The target is a Sushi domain-containing protein from Mycobacteriaceae, and the binder is a nanobody; residues are numbered sequentially along each chain as shown.

Target sequence: MLAETYGVRHFGTPSGNIFCTIDNEWPKPSVRCDLNKATFTPPPRPTRDCYGVWGRSVTMTIGENPAFRCISDSAGGENLFVLKYGDDTKVGPFQCSSRNDGITCVDTTSSRGFRLAQQSYEFLH
Starting nanobody sequence: QVQLVESGGGLVQAGGTLKLSCAASGSIASLDLLAWYRQAPGKQRELVASIKSDGAAYYADSVKGRFTISKDNAENTLYLRMNSLKPEDTAVYYCKARRRRSRRIYQYWGQGTQVTVSS

Folding the sequences together gives this model.
Amino acid sequence: MLAETYGVRHFGTPSGNIFCTIDNEWPKPSVRCDLNKATFTPPPRPTRDCYGVWGRSVTMTIGENPAFRCISDSAGGENLFVLKYGDDTKVGPFQCSSRNDGITCVDTTSSRGFRLAQQSYEFLH
Amino acid sequence: QVQLVESGGGLVQAGGTLKLSCAASGSIASLDLLAWYRQAPGKQRELVASIKSDGAAYYADSVKGRFTISKDNAENTLYLRMNSLKPEDTAVYYCKARRRRSRRIYQYWGQGTQVTVSS
């Protein structure tokens, strides 16, 4: 497992469908994961202030619940570190795990988190 | 692409003051975040302070109230003013910059400057 206390870790899944960033260089640590392709039904699009792509990005900040994010910066990750199936990576309080059923990122101080895959998502409490 | 060179380190008595500088080879105004890290022998590298393009600053708890991060966009230089230095502040101090282009984050590191605080 790759682990650091501080810094920014940018990585993707082996399939290339999901790419994530853990950021612990600014108050409050956060993680964001984006999907290129998704077939699941996301929560309803916000009625205000969402002019970009919905249902393709989940963000979580320390001490808060995960949530989908409206994005306009969906460029894929070239030259990304690939987090192989079975491997984990951690920066500060956030740990992400790559498995066949998707990427799971957890706030290790609260056990809140999310799992993302092309066909499904799950928020962990 | 961005070269960073630290200076201003040295030997200082406990309670003393040092000012570190980090000269960048290009414009720092467009950089997403600039930071100082430090690494003591046998320890993991740790964040000391960071500053965003708009001037907002963040400090590790161990240095709050004693250290001040600042930058000068015209001179493309990042600073760390260290007051009330303690022996536990002894470390190599590294300048770091990052540039965000869409989803990508490019990171640049200096070579480091030694700070030694004697009791």
């Amino acid at each position: 497992m790759l682990a650091e206390t501080y810094g920014v870790r940018h990585f993707g899944t082996p399939s290339g469908n999901i790419f994530c960033t853990i950021d612990n260089e600014w108050p409050k640590p956060s993680v964001r994961c984006d999907l290129n392709k998704a077939t699941f039904t996301p929560p309803p699009r916000p009625t205000r202030d969402c002019y970009g792509v919905w249902g393709r990005s989940v963000t979580m900040t320390i001490g808060e619940n995960p949530a989908f994010r409206c994005i306009s910066d969906s460029a894929g990750g070239e030259n990304l570190f690939v987090l192989k199936y079975g491997d984990d990576t951690k920066v500060g309080p956030f740990q992400c795990s790559s498995r066949n059923d998707g990427i799971t990122c957890v706030d290790t101080t609260s056990s809140r988190g999310f799992r993302l895959a092309q066909q499904s998502y799950e928020f962990l409490h | 692409q961005v070269q960073l060179v630290e200076s201003g380190g040295g030997l200082v008595q406990a309670g003393g003051t040092l000012k570190l500088s980090c000269a960048a080879s290009g414009s720092i105004a467009s950089l997403d975040l600039l930071a100082w890290y430090r690494q003591a022998p046998g320890k993991q590298r740790e964040l000391v302070a960071s500053i965003k393009s708009d001037g907002a600053a963040y400090y590790a708890d161990s240095v709050k109230g004693r250290f001040t991060i600042s930058k000068d966009n015209a001179e493309n230089t990042l600073y760390l003013r260290m007051n009330s230095l303690k022996p536990e502040d002894t470390a190599v101090y590294y300048c770091k910059a990052r540039r965000r282009r869409s989803r990508r984050i490019y990171q640049y590191w200096g070579q480091g400057t030694q700070v030694t605080v004697s009791s």

All structures and binding effects described here are computed predictions; nothing has been measured.

The first round makes R104W/Y106L in CDR3 of the starting design. R104 packs on target E78 and forms a salt bridge with it, while Y106 has no steady contact with the target. The double mutant is predicted to bind better and becomes the template. W104 now packs on target H10, G76, G77 and L80 and hydrogen-bonds to the backbone of G76; L106, like Y106, makes no steady contact. A likely reason is that a broad aromatic side chain covers this mixed surface more fully than arginine does, though the two mutations are not separated.

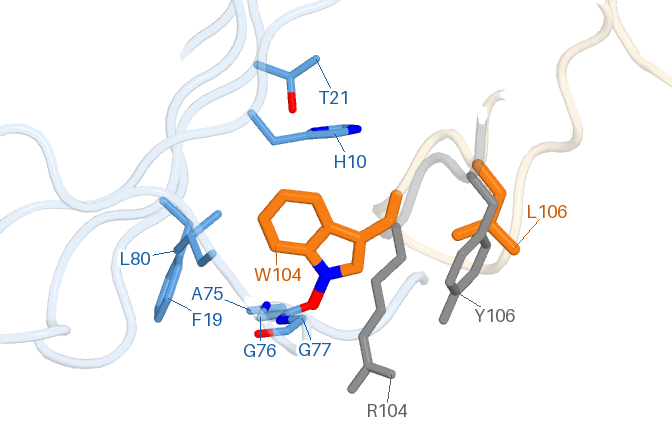
Close-up of R104W and Y106L, with the old side chains in gray, the new ones in orange and target residues including H10, G76, G77 and L80 in blue. Dashes in these pictures mark polar contacts in a single prediction; only those that persist from model to model count as bonds in the text.

The second round tests A57V/W104S. A57, in CDR2, only grazes target W26, whereas W104 makes the contacts just described. This variant is predicted to bind worse, so the template stays as it was. V57 still only grazes W26, and S104 packs on E78 alone. Nearby, R98 gains packing on target V8, but R103 loses hydrogen bonds to T21 and to the backbone of R32, along with its close approach to the like-charged R32 side chain. Serine is probably too small to replace the surface that tryptophan covers, although A57V changes at the same time.

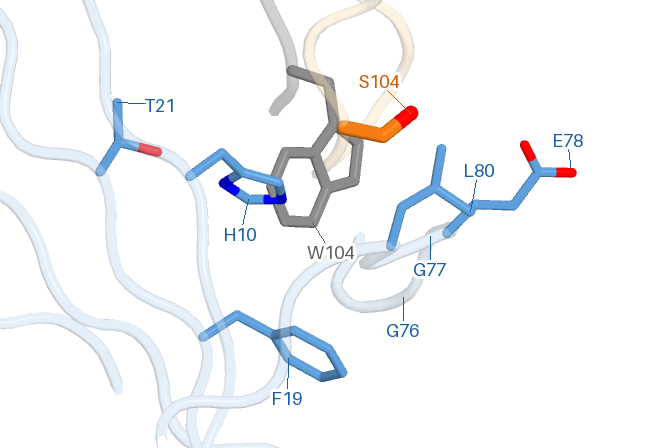
Close-up of W104S, with target residues H10, G76, G77, E78 and L80 among those drawn.

Next comes a single CDR3 mutation, K96N. In the template, K96 packs on target E25 and forms a salt bridge with it. The change is expected to hurt badly, and the template is kept. The model gives no reliable placement for N96, so its new contacts cannot be read. The simplest inference is electrostatic: asparagine is polar but uncharged, and cannot pair with the acidic E25 as lysine does.

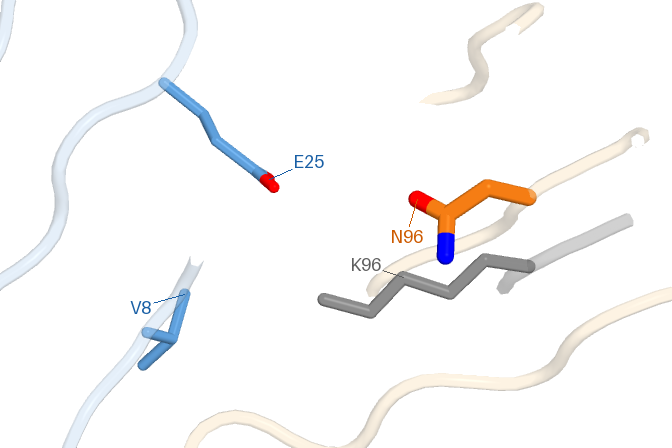
Close-up of K96N, with target residues V8 and E25.

The following round combines K52T/Y58M in CDR2 with R98E/S102E in CDR3. K52 packs on target W26, and Y58 on W26 and P27. R98 forms salt bridges with D23 and E25, and S102 hydrogen-bonds to the backbone of S74. Together the four mutations are predicted to bind much worse, and the template does not change. The modelled complex is too uncertain to assign new contacts. R98E would put a negative charge where the target already presents two acids, a plausible source of repulsion, but the round cannot apportion the loss among its mutations.

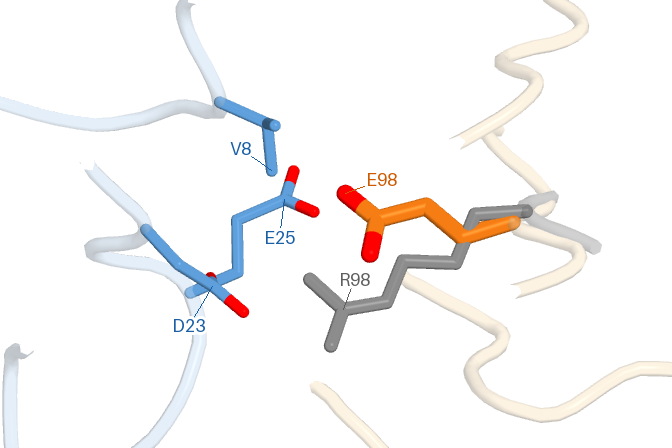
Close-up of R98E, laid onto the earlier design's pose, with target residues V8, D23 and E25.

R98Y/R103L then alters two CDR3 arginines. R98 bridges target D23 and E25. R103 forms a salt bridge with D34, hydrogen-bonds to T21 and to the backbones of F19 and R32, and packs on R32 and D34, even though R32 carries a like charge. The pair is expected to hurt severely, leaving the template in place. Neither new side chain has a trustworthy position. Both replacements are uncharged, so the loss of positive charge opposite target acids is a reasonable explanation, without showing which arginine matters more.

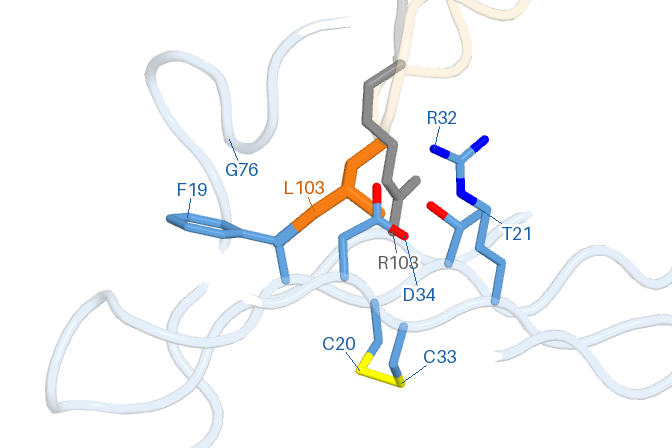
Close-up of R103L, with target residues F19, T21, R32 and D34 among those drawn.

S102G removes a small polar side chain from CDR3. S102 hydrogen-bonds to the backbone of target S74. Predicted binding is essentially unchanged, and the template is retained. G102 has no side chain to make that bond and only skims D73. The hydrogen bond therefore seems to add little to predicted affinity in this setting.

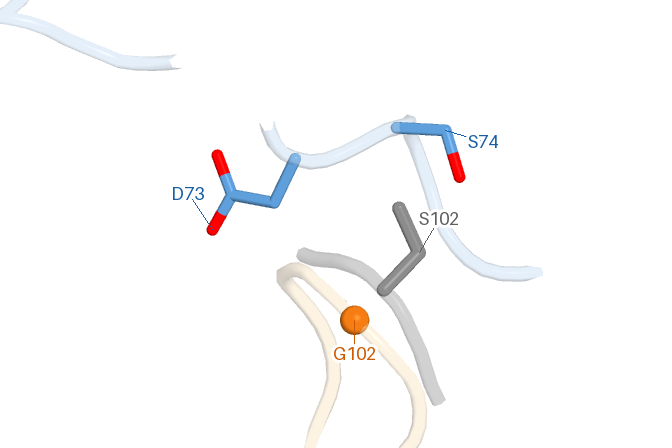
Close-up of S102G, with target residues D73 and S74.

In CDR1, L33S replaces a greasy side chain with a small polar one. L33 makes only slight contact with target E25 and W26. The mutant is predicted to bind better and becomes the new template. S33 itself has no steady contact, but the surroundings of W26 rearrange: L47 and A60 now pack on it and K52 hydrogen-bonds to its backbone, while S50, K52 and A56 no longer pack there. These exchanges do not clearly explain the gain.

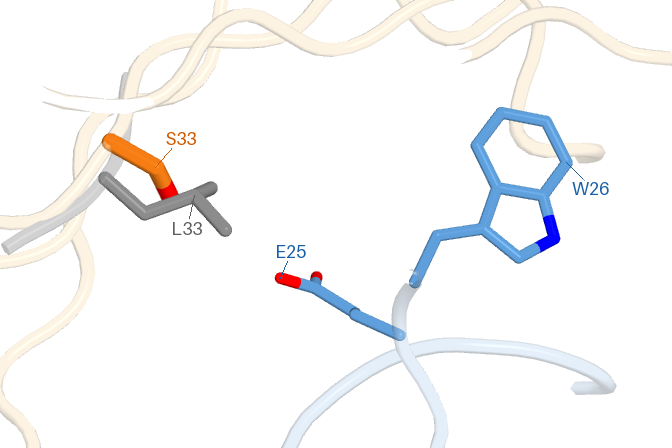
Close-up of L33S, with target residues E25 and W26.

R98K is a conservative test, swapping one positively charged side chain for another. R98 forms salt bridges with target D23 and E25. The mutation is predicted to bind worse, and the template carries on unaltered. K98 keeps both salt bridges and even packs on E25, so the contacts alone do not account for the drop. Arginine's larger, flatter charged group may simply suit this acidic pair better than lysine's.

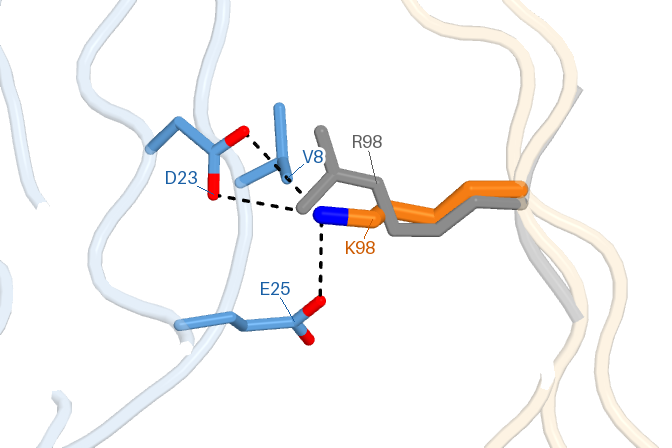
Close-up of R98K, with target residues V8, D23 and E25.

Another round changes four positions at once: Y58I/R98Y/W104L/Q107F. Y58 packs on target W26 and P27, and R98 bridges D23 and E25. W104 packs on H10, F19, G77, E78 and L80, while Q107 packs on V8 and hydrogen-bonds to its backbone. The combination is expected to hurt strongly, and it is not carried forward. No dependable arrangement emerges for the new side chains. The set gives up aromatic rings at 58 and 104 and a charge at 98, any of which could contribute; their separate effects remain unknown.

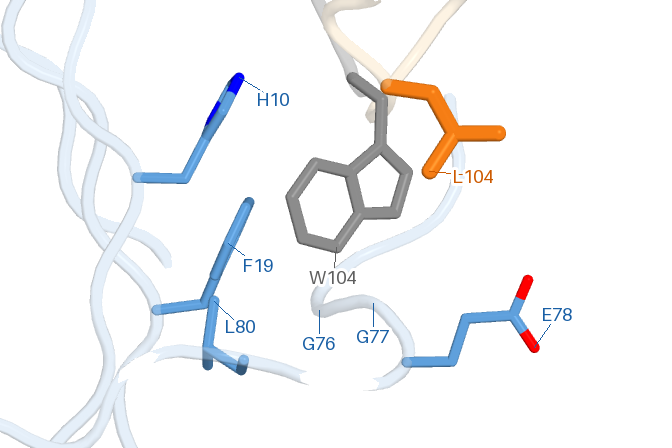
Close-up of W104L, laid onto the earlier design's pose, with target residues H10, F19, G77, E78 and L80 among those drawn.

K96Y/W104N alters both the charged and the aromatic parts of the CDR3 contact. K96 forms a salt bridge with target E25, and W104 packs on H10, F19, G77, E78 and L80. The double mutant is predicted to bind much worse, so the template stands. The new contacts cannot be assigned with confidence. Tyrosine lacks lysine's positive charge and asparagine lacks tryptophan's aromatic surface, so either change might weaken the interface.

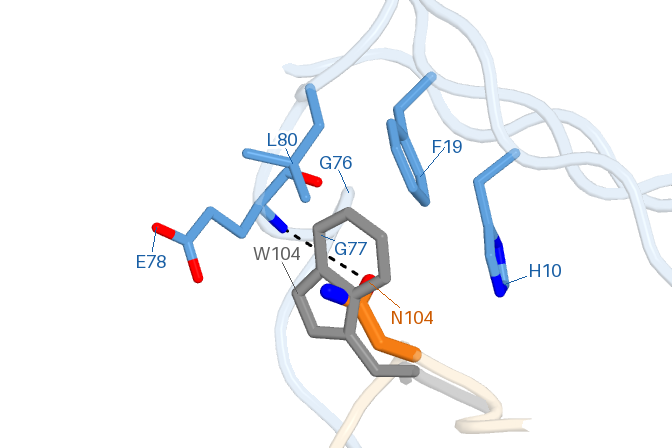
Close-up of W104N, with target residues H10, F19, G77, E78 and L80 among those drawn.

S30G/K52S probes the edge of the interface. S30, in CDR1, has no steady contact with the target; K52, in CDR2, hydrogen-bonds to the backbone of W26. The pair is predicted to bind about as well as the template, which is kept. G30 and S52 both lack steady contacts. Serine's shorter side chain gives up lysine's hydrogen bond, yet the loss appears to cost little here.

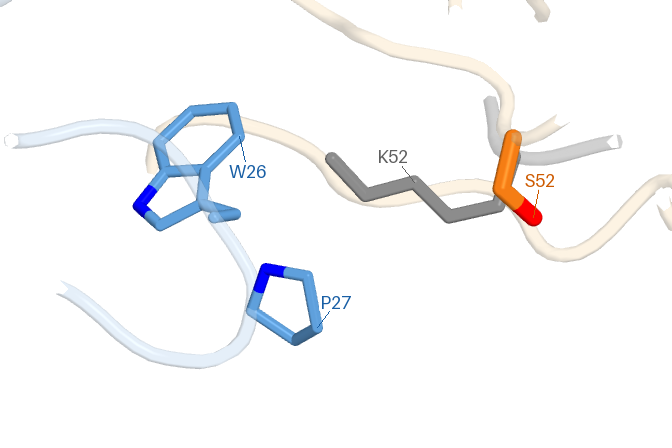
Close-up of K52S, with target residues W26 and P27.

A29S/L31F/A57T/Y59W spans CDR1 and CDR2. A29, L31 and A57 have no steady contact with the target, and Y59 merely brushes W26. The set is predicted to bind better and becomes the template. S29, F31 and T57 still make no steady contact, and W59 touches W26 as lightly as Y59 did. Elsewhere, W104 gains a hydrogen bond to the backbone of G76. The direct contacts offer no clear explanation, and no single mutation can be credited.

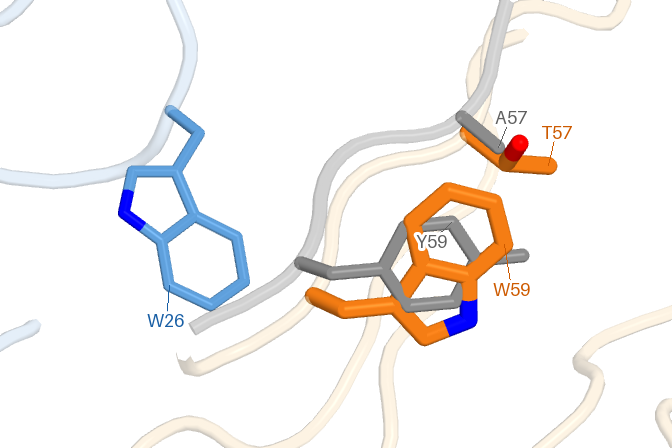
Close-up of Y59W and A57T, with target residue W26.

Y58L/R103G pairs a CDR2 change with one in CDR3. Y58 packs on target W26 and P27. R103 forms a salt bridge with D34, hydrogen-bonds to T21 and packs on D73, while sitting near the like-charged R32. This variant is expected to hurt severely, and the template is unchanged. Its new contacts are unresolved. Glycine removes the whole charged side chain opposite D34, a likely liability, but the loss of tyrosine's ring may matter too.

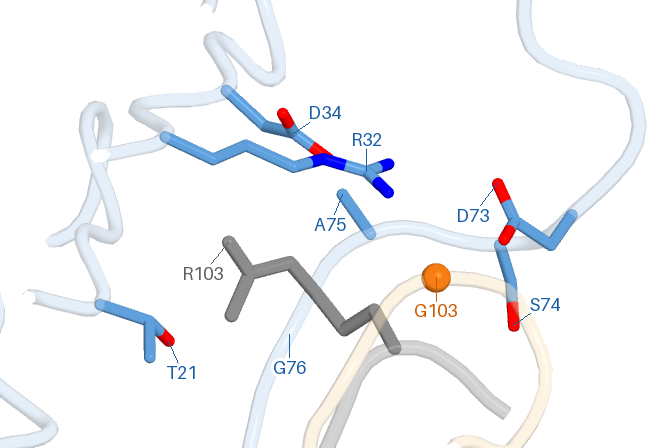
Close-up of R103G, with target residues T21, R32, D34 and D73 among those drawn.

K96F/I105V follows, again in CDR3. K96 forms a salt bridge with target E25. I105 packs on V8, H10 and D23, and its own backbone hydrogen-bonds to H10. The pair is predicted to bind much worse, and the template remains. The model does not settle on a reliable pose for either replacement. Phenylalanine cannot supply the positive charge that faces E25, which is a plausible cause; any effect of the slightly smaller valine is not isolated.

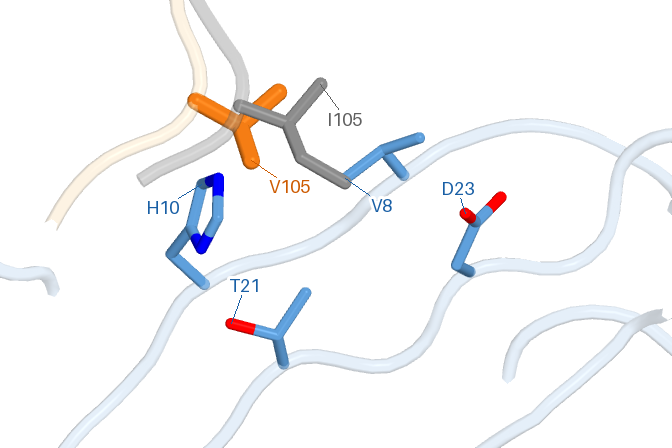
Close-up of I105V, laid onto the earlier design's pose, with target residues V8, H10, T21 and D23.

R98Y now appears on its own. R98 forms salt bridges with target D23 and E25. The single mutation is predicted to bind much worse, and the template is not replaced. Y98 packs on V8 and E25 and hydrogen-bonds to D23. S33 also gains a hydrogen bond to E25, and I105 packs on T21 but no longer on D23, while R103 loses its hydrogen bond to T21. Tyrosine can touch the same acids, but without a positive charge it probably cannot balance them.

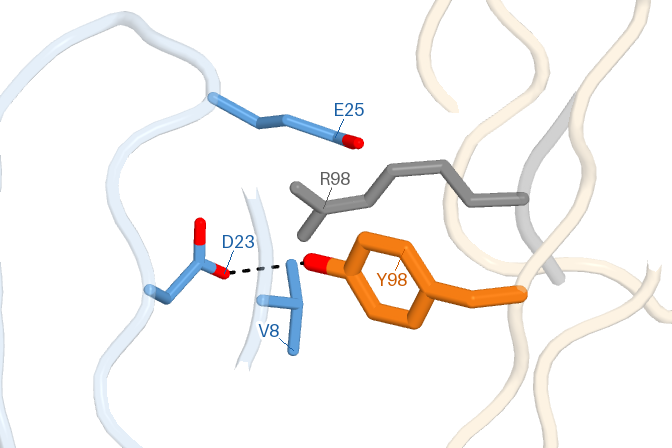
Close-up of R98Y, with target residues V8, D23 and E25.

The overall best is the template from the A29S/L31F/A57T/Y59W round, which also carries L33S and R104W/Y106L. It is predicted to bind much better than the starting design, with moderate confidence in its modelled interface.

Best nanobody sequence: QVQLVESGGGLVQAGGTLKLSCAASGSISSFDSLAWYRQAPGKQRELVASIKSDGATYWADSVKGRFTISKDNAENTLYLRMNSLKPEDTAVYYCKARRRRSRWILQYWGQGTQVTVSS

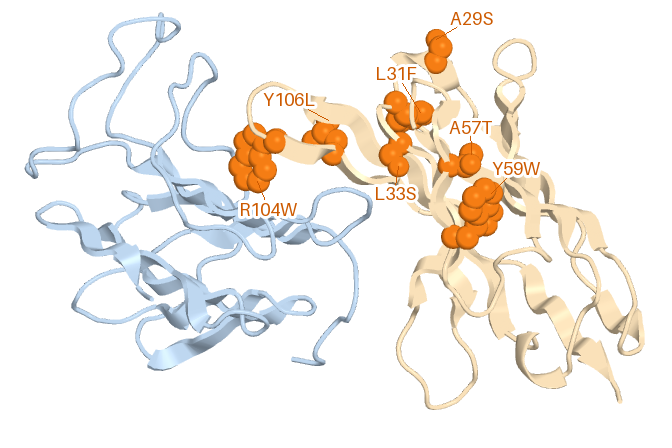
The whole final complex, with the target in pale blue, the binder in pale orange and the side chains that differ from the start as orange spheres.

The predictions favor a binder that sets positive charge against this target's acids. At 98, arginine is preferred: lysine is worse and tyrosine much worse when tested alone. At 96, lysine faces E25; asparagine alone is much worse, and tyrosine and phenylalanine appear only in combinations that also fail in prediction. Arginine at 103 pairs with D34, but it is never changed alone, so its importance is likely rather than isolated.

Position 104 favors tryptophan, whose aromatic surface covers H10, G76, G77 and L80. Smaller or non-aromatic replacements all occur in weaker predicted combinations. Y58 against W26 and P27, I105 against V8 and H10, and Q107 against V8 are sensible contacts to keep, though none is tested separately. Serine is favored over leucine at 33, for reasons the contacts leave open. Positions 52 and 102 look more tolerant, since losing their hydrogen bonds changes little in the predictions.

The main things to avoid are removing positive charge at 96 or 98, and trading the tryptophan at 104 for a small side chain. An acidic residue at 98 also looks unwise beside D23 and E25, although it is tried only alongside other mutations.